Designing an antibody Fv against a DUF6664 protein

The target is a DUF6664 domain-containing protein from Bacillota.

Target sequence: MRIDDIDIYKLPRWMEGIFEEVEQICYETLEEESEFYKGVLEETHELLDKYDFLSTIADHDEIREPMNLSISEVQALSRFWVLETDRMSMEMVQMYLLGCRHMWELMELLGIKIN

Starting Fv, numbered sequentially along each chain: VH: EVQLVESGGGLVQPGGSLRLSCAASGFKIKNYPIHWVRKAPGKGLEWVARIYAYYGRIRYADSVKGRFTISADTSKNTAYLQMNSLRAEDTAVYYCSRGKSVTDNSFAYWGQGTLVTVSS VL: DIQMTQSPSSLSASVGDRVTITCRASQDISNYLAWYQEKPGKAPKLLIYSATTLQSGVPSRFSGSRSGTDFTLTISSLQPEDFATYYCQQSRRLPLTFGQGTKVEIK

Predicted structure:
């Protein structure tokens, strides 16, 4: 099965509810277990609090006027990008690990054992 | 100064619906997890729901899952708790609250509370 | 879910007494524990977070301690304004959970 065989805009019913639950477990596990992940969230928040233009970008709001950014504001945007990339990368890895664990649990439930 | 103000409480019959509002000032409500916590008469505190609007993360207590919906309107800097299929045990003072930081769920900020009474 | 068992459920004390309230978590919560004071008709007030750290503006007579999963709130010299109900709360994971509360009454 290839990714294009799945309608990503209208997921199968069996996938829709499971996705939300797995994502919740993913975020909670990272927040509980990873000081680095918590640090990424905290620094992202600090940037959003300090620089109003970042909130406009993060909200995907319609930009109606040109923005003039100082060098320090451009550097903040660059750092914000790195932080968001780091967060998503960690979440992707955690989702993969969860998928592996769920497959293992399913095999145990079905009585399939590998020594 | 961080402030939270609840509104929308009142008397409602079992099976009815009510929408609570939590108006925030001094910070952007989208950027912090916002929680609802309730205190029933003669009972302790119970966590109800959380929304972290920036990331689109929502969580409910099992006691309200399927009946309550938490949401936020960032243009009004306001969070909402839509309560459907209300039961007598939902009678409580409802607080909205915010933690000390985005990852610290020690509630440093509380509203004054709004009373919800579910009775025939 | 993490259960918080708080004791005692109530106590009577005089102004100037040393008061101790305990809270036990059903599993490890590290130092993710908060203490609140609640007075009738008012929202809870955060006293201590991270098990031992005093919240800004809270009098130094309040202190918190941890031993494993056992947590303690101490009021070194009880004042008239300290007669209230106190709650512990674990802040490590959802669902967030509170102890049952301890009512501190005047003797």
């Amino acid at each position: 099965m290839r990714i294009d065989d799945i309608d990503i805009y209208k997921l199968p019913r069996w996938m829709e509810g499971i996705f939300e639950e797995v994502e919740q477990i993913c975020y909670e596990t990272l927040e509980e277990e990873s000081e680095f992940y918590k640090g990424v969230l905290e620094e992202t928040h600090e940037l959003l609090d300090k620089y109003d233009f970042l909130s406009t970008i993060a909200d995907h709001d319609e930009i109606r006027e040109p923005m003039n950014l100082s060098i320090s504001e451009v550097q903040a945007l660059s750092r914000f990008w790195v932080l968001e990339t780091d967060r998503m990368s960690m979440e992707m890895v955690q989702m993969y690990l969860l998928g592996c664990r769920h497959m293992w649990e399913l095999m145990e439930l079905l009585g399939i054992k590998i020594n | 100064e961080v402030q939270l103000v609840e509104s929308g409480g009142g008397l409602v019959q079992p099976g009815g619906s009510l929408r609570l509002s939590c108006a925030a000032s001094g910070f952007k409500i989208k950027n912090y997890p916002i929680h609802w916590v309730r205190k029933a008469p003669g009972k302790g505190l119970e966590w109800v729901a959380r929304i972290y609007a920036y990331y689109g993360r929502i969580r409910y207590a099992d006691s309200v899952k399927g009946r309550f919906t938490i949401s936020a309107d960032t243009s009004k800097n306001t969070a909402y708790l839509q309560m459907n299929s209300l039961r007598a045990e939902d009678t409580a003072v409802y607080y909205c609250s915010r933690g000390k930081s985005v990852t610290d769920n020690s509630f440093a900020y509380w509203g004054q509370g709004t009373l919800v009474t579910v009775s025939s | 879910d993490i259960q918080m068992t708080q004791s005692p459920s109530s106590l009577s004390a005089s102004v100037g007494d040393r008061v101790t309230i305990t809270c036990r978590a059903s599993q490890d919560i590290s130092n993710y524990l908060a203490w609140y004071q609640e007075k009738p008709g008012k929202a809870p007030k955060l006293l201590i977070y991270s098990a031992t750290t005093l919240q800004s503006g809270v009098p130094s007579r309040f202190s918190g301690s941890r031993s494993g999963t056992d947590f303690t709130l101490t009021i070194s010299s009880l004042q008239p304004e300290d007669f209230a109900t106190y709650y512990c709360q674990q802040s490590r994971r959802l669902p967030l959970t509170f102890g049952q509360g301890t009512k501190v009454e005047i003797k």

All structures and binding changes here are computed by a model, and none is measured.

1. Heavy Y54 lies against target L48 and A58 and hydrogen-bonds to E84, heavy R50 grazes target Q24 and E31, and light R92 forms a salt bridge with target E32. What follows from heavy R50→N + heavy Y54→V + light R92→T? Prediction: the variant ranks far worse than the start, and the model cannot place it reliably. Losing a ring and positive charges beside acidic residues may all contribute.

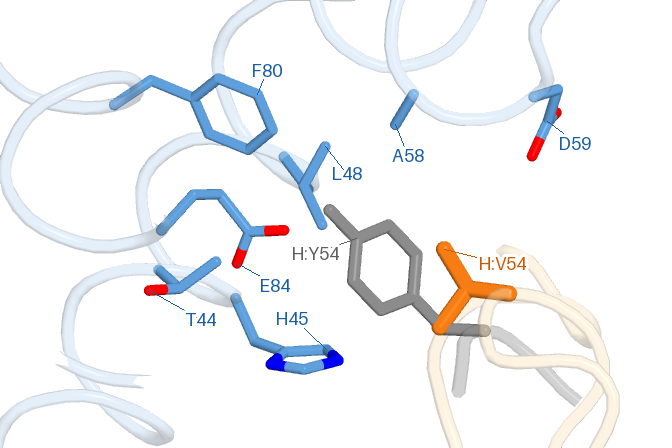
Heavy Y54→V near target L48, A58 and E84, with the old side chain gray, the new one orange and the target's residues blue. Dashes in these pictures mark polar contacts in a single prediction; the text counts only contacts that most of the models share.

2. Light R93 pairs with target E32, while light L94 only brushes target E28. How does light R93→L + light L94→F fare? Prediction: the calculation strongly disfavors it and finds no dependable binding position. The missing charge pair is a plausible cause, though the phenylalanine could share the blame.

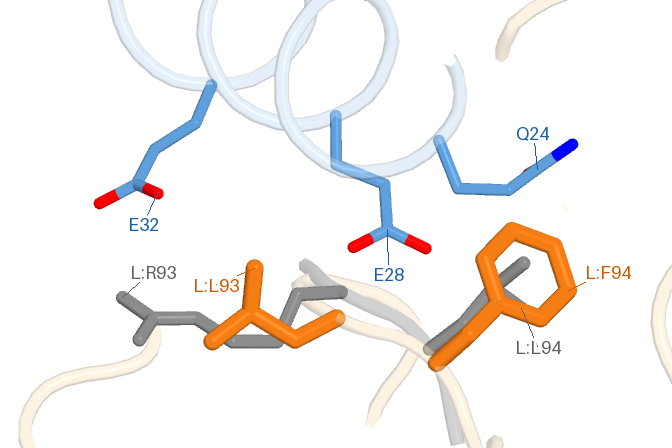
Light R93→L + light L94→F near target E28 and E32.

3. Heavy R57, in CDR-H2, rests on target Y27, bridges to E31 and E91, hydrogen-bonds to Y37 and sits near the like charge of R87. What does heavy R57→W do? Prediction: it ranks better and becomes the current lead. Tryptophan keeps only the contact with Y27, and heavy R50 takes over the bridge to E31. Relief from R87's repulsion and a ring against Y27 may outweigh the lost polar bonds.

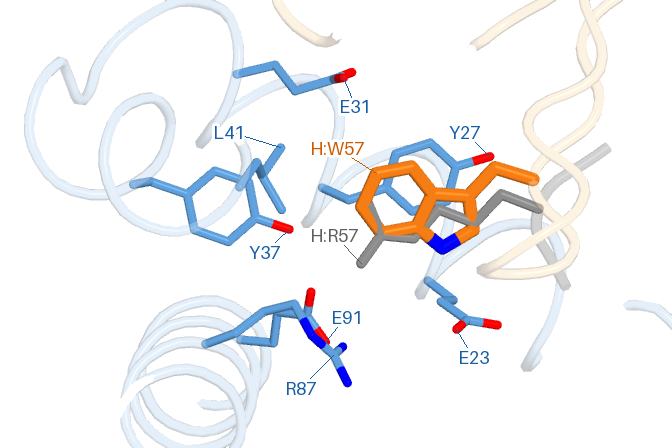
Heavy R57→W among target Y27, E31, R87 and E91.

4. Heavy V102, in CDR-H3, nestles against target L41, E42 and H45, and light Y32 hydrogen-bonds to target E35 and K38. What about heavy V102→L + light Y32→W? Prediction: by the model, this variant is far less likely to bind than the current lead. Its placement is too uncertain to read contacts from. Both side chains grow, so either might crowd the target's helix.

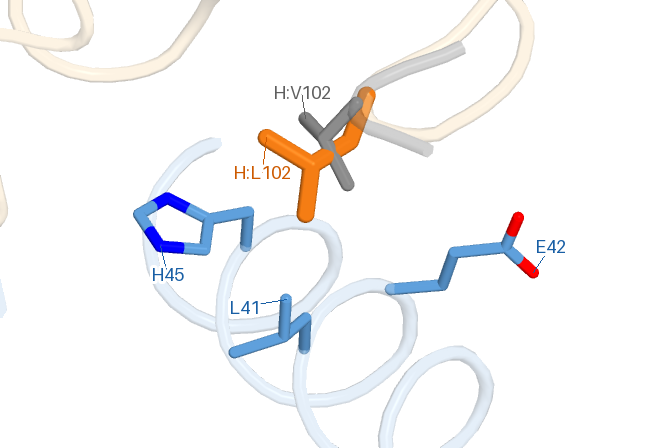
Heavy V102→L beside target L41, E42 and H45.

5. In the current lead, heavy Y54 touches target H45, L48 and A58. How does a larger ring, heavy Y54→W, compare? Prediction: it ranks worse. Tryptophan retains L48 and A58 but trades H45 for S55, and heavy K28 loses its hydrogen bond to that serine. The extra bulk seems to disturb the neighboring fit.

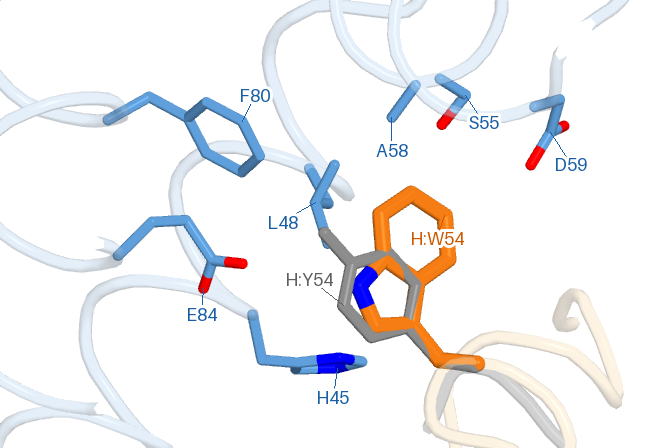
Heavy Y54→W near target H45, L48, S55 and A58.

6. Light L94, in CDR-L3, makes only glancing contact with target E28. What comes of light L94→W? Prediction: the ranking is about the same, and the current lead stays. Tryptophan lies along E28 and E32 and hydrogen-bonds to target E31, but heavy K28 loses its salt bridge to target D52. Gains and losses may simply cancel.

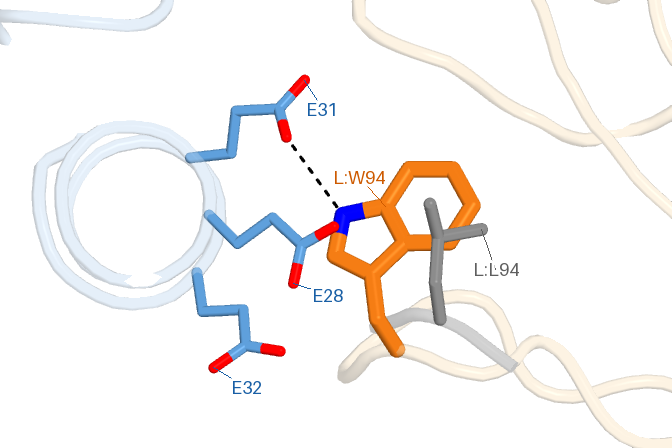
Light L94→W beside target E28, E31 and E32.

7. Return to heavy Y54 and its contacts with target H45, L48 and A58. How does a smaller ring, heavy Y54→H, compare? Prediction: the calculation disfavors it. Histidine keeps H45 and L48 but no longer reaches A58. Since tryptophan also falls short, tyrosine's size and shape appear to suit this patch.

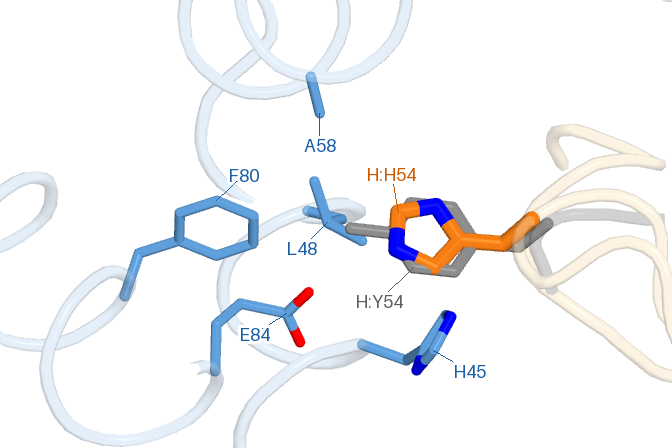
Heavy Y54→H near target H45, L48 and A58.

8. Heavy N31 touches target H45 and hydrogen-bonds to D49, while heavy Y52 both leans on and hydrogen-bonds to H45. What happens with heavy N31→Q + heavy Y52→F? Prediction: the pair ranks better, and both mutations enter the current lead. The longer glutamine hydrogen-bonds to H45 and reaches target L48, while phenylalanine keeps the ring against H45. Handing over that bond may improve the fit, but neither mutation is tested alone.

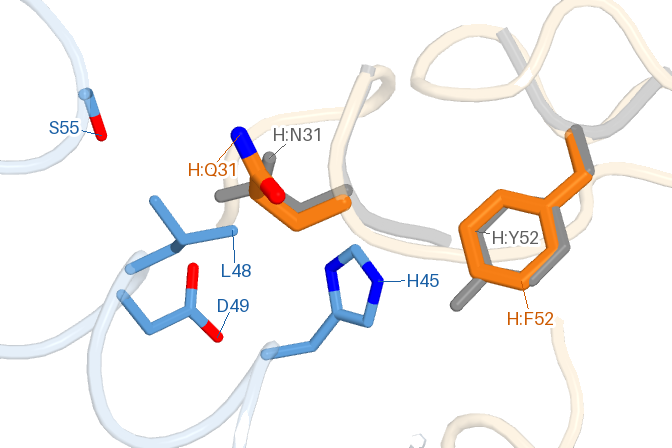
Heavy N31→Q + heavy Y52→F around target H45, L48 and D49.

9. Heavy Q31 now engages target H45 and L48, and heavy W57 rests on target Y27. What is the effect of heavy Q31→Y + heavy W57→R? Prediction: the variant ranks far worse. The Fv adopts a different pose, with tyrosine at target Q24 and Y27 and arginine at target A58 and D59. The original arginine sat in the usual pose, so the bulky tyrosine, or the combination, may drive the move.

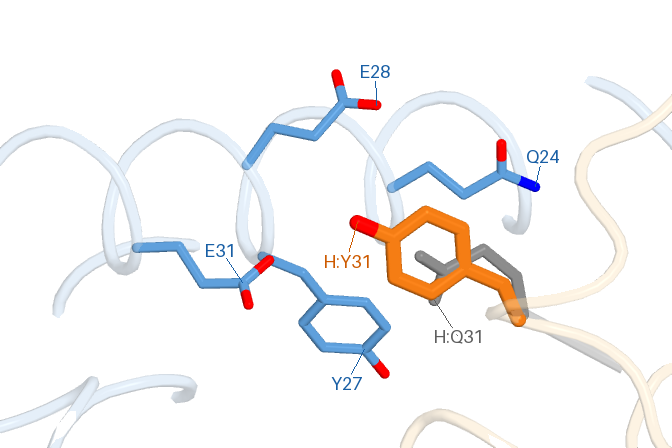
Heavy Q31→Y near target Q24 and Y27, with the old binder laid onto the new pose.

10. Heavy K28, in CDR-H1, bridges to target D52 and hydrogen-bonds to S55 and the backbone of L48. Light R93 pairs with target E32, and light L94 skims E28. Where does heavy K28→N + light R93→L + light L94→E land? Prediction: binding is less likely, by the model. Asparagine makes only a backbone hydrogen bond with target D49, leucine touches E32 without pairing charges, and glutamate faces the like charge of E28. Making the binder more negative probably suits this acidic surface poorly.

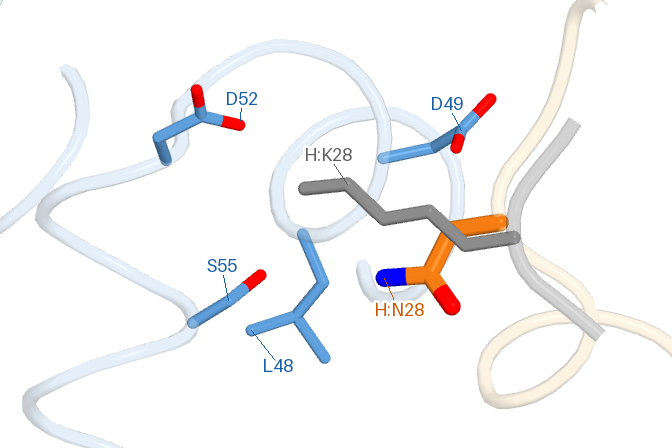
Heavy K28→N near target L48, D49, D52 and S55.

11. Heavy F52 sits against target H45, and heavy Y55 contacts target L41, H45 and R87, with a hydrogen bond to H45. What does the model make of heavy F52→I + heavy Y55→F? Prediction: it ranks the pair far worse and cannot settle on a trustworthy complex. Removing a ring and a hydroxyl may leave H45 poorly held, although their separate effects are unknown.

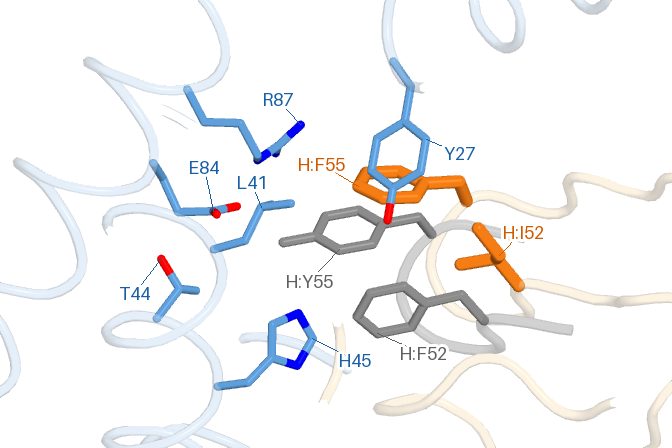
Heavy F52→I + heavy Y55→F around target L41, H45 and R87.

12. Heavy K30 forms a salt bridge with target D59, and heavy R59 forms one with target E28. How does heavy K30→L + heavy R59→Y turn out? Prediction: it is strongly disfavored by the calculation. Leucine still touches D59, and tyrosine lies against target Q24 and E28, but both bridges are gone. Contact alone apparently cannot replace complementary charge at one or both sites.

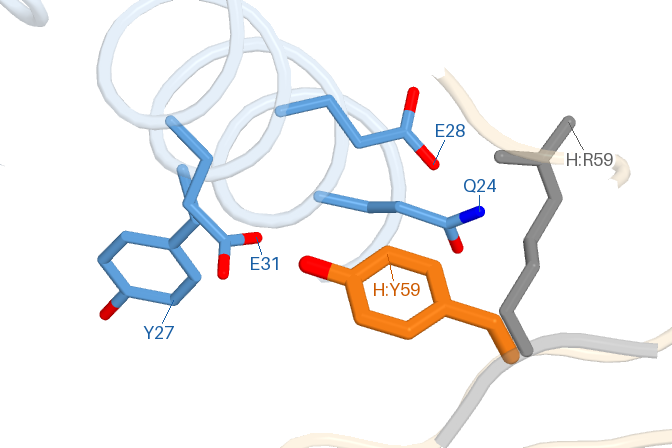
Heavy R59→Y beside target Q24 and E28.

13. Heavy W57 has target Y27 as its partner. What changes with heavy W57→Y? Prediction: the variant ranks worse. Tyrosine touches both Q24 and Y27, yet heavy Y54 loses a hydrogen bond to target E84 and heavy V102 leaves target L41. Other contacts appear elsewhere, so the contacts do not clearly explain the decline.

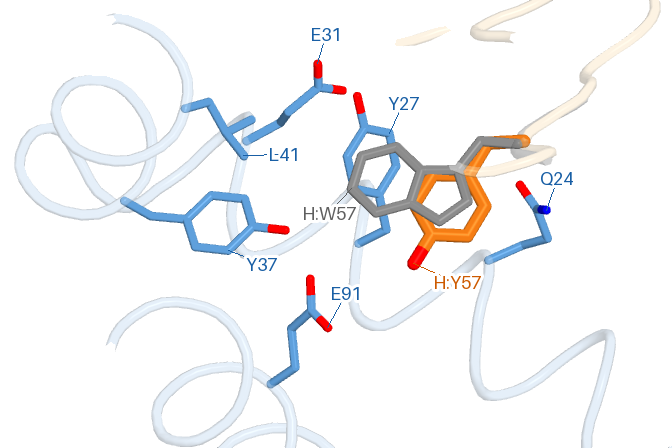
Heavy W57→Y near target Q24 and Y27.

14. Heavy K28 holds target D52, S55 and the L48 backbone, while heavy Y54 covers target H45, L48 and A58 and bonds to E84. What results from heavy K28→P + heavy Y54→Q? Prediction: by the model, binding becomes much less likely. Proline makes no lasting contact, and glutamine keeps only H45. Stripping a charge and a ring from the same end of the interface probably weakens its hold there.

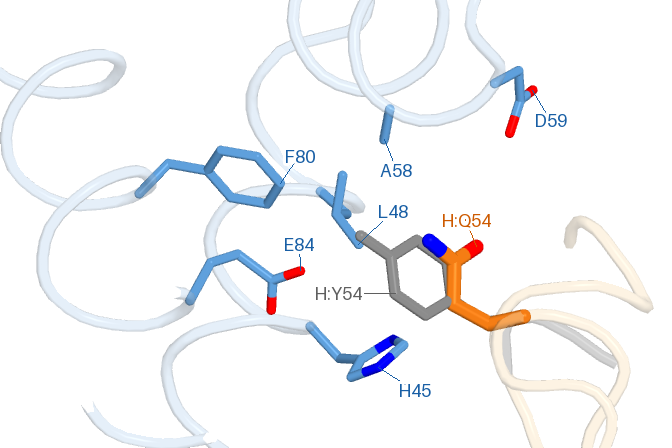
Heavy Y54→Q near target H45, L48, A58 and E84.

15. Heavy Y55 spans target L41, H45 and R87 and hydrogen-bonds to H45. How does heavy Y55→N perform? Prediction: the calculation disfavors it. Asparagine finds no stable partner, and neighboring heavy Y54 slips off target A58. A short polar side chain seems unable to supply the ring's reach and surface.

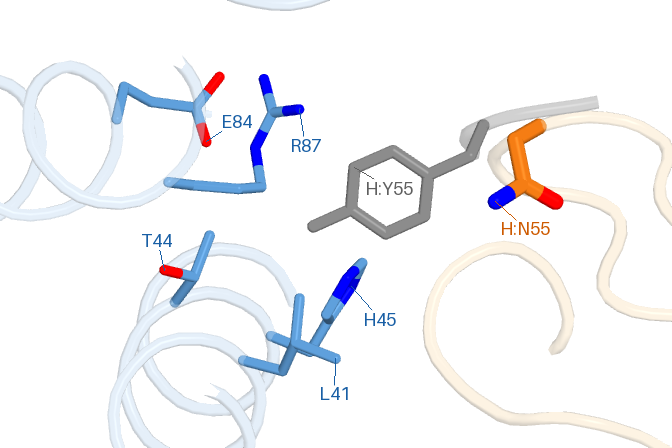
Heavy Y55→N near target L41, H45 and R87.

16. Heavy W57 rests on target Y27, heavy N105 in CDR-H3 has no consistent contact, and light Y32 hydrogen-bonds to target E35 and K38. What of heavy W57→Y + heavy N105→Y + light Y32→K? Prediction: it ranks better, and all three mutations join the current lead. Heavy Y57 lies along target E23, Q24 and Y27, heavy Y105 hydrogen-bonds to target Y27 and E31, and light K32 sits near the like charge of K38. Because W57→Y alone ranks worse, the gain presumably needs at least one of its companions. Y105's new bonds are a plausible source, but no variant isolates them.

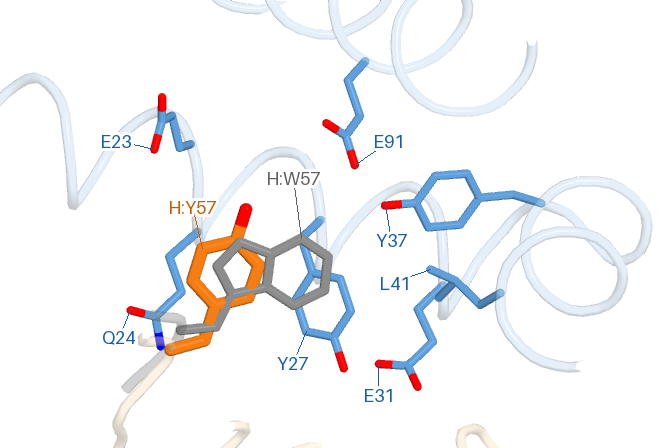
Heavy W57→Y among target E23, Q24, Y27 and E31.

Variant 16 is the best design overall and ranks far better than the start, with a confidently predicted interface. It carries heavy N31→Q + heavy Y52→F + heavy R57→Y + heavy N105→Y + light Y32→K.

Final sequence: VH: EVQLVESGGGLVQPGGSLRLSCAASGFKIKQYPIHWVRKAPGKGLEWVARIFAYYGYIRYADSVKGRFTISADTSKNTAYLQMNSLRAEDTAVYYCSRGKSVTDYSFAYWGQGTLVTVSS VL: DIQMTQSPSSLSASVGDRVTITCRASQDISNKLAWYQEKPGKAPKLLIYSATTLQSGVPSRFSGSRSGTDFTLTISSLQPEDFATYYCQQSRRLPLTFGQGTKVEIK

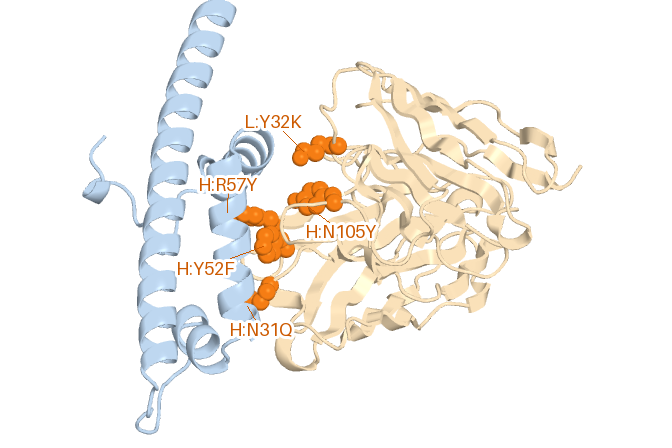
The final complex, with the target pale blue, the binder pale orange and side chains that differ from the start as orange spheres.

What does this target want from a binder? The predictions favor an aromatic center on CDR-H2, with heavy F52, Y54 and Y55 gathered around target H45 and reaching Y27, L41, L48 and A58. Tyrosine is the best-supported choice at heavy 54 and 55. Heavy Q31 adds a hydrogen bond to H45, while the small heavy residues S101, V102 and T103 fit around target E42. Near target Y27, the predictions favor a ring at heavy 57: tryptophan as a single change, or tyrosine when accompanied by heavy Y105 and light K32.

Around that center they favor positive side chains facing the target's acids: heavy K28 at D52, heavy K30 at D59, heavy R50 and R59 at E28, and light R92 and R93 at E32. This evidence comes from combined mutations, so each bridge's worth is uncertain. The calculation argues against neutralizing these charges, placing an acid beside target E28, resizing heavy Y54 or shortening heavy Y55, and it shows no benefit from extra bulk at light 94.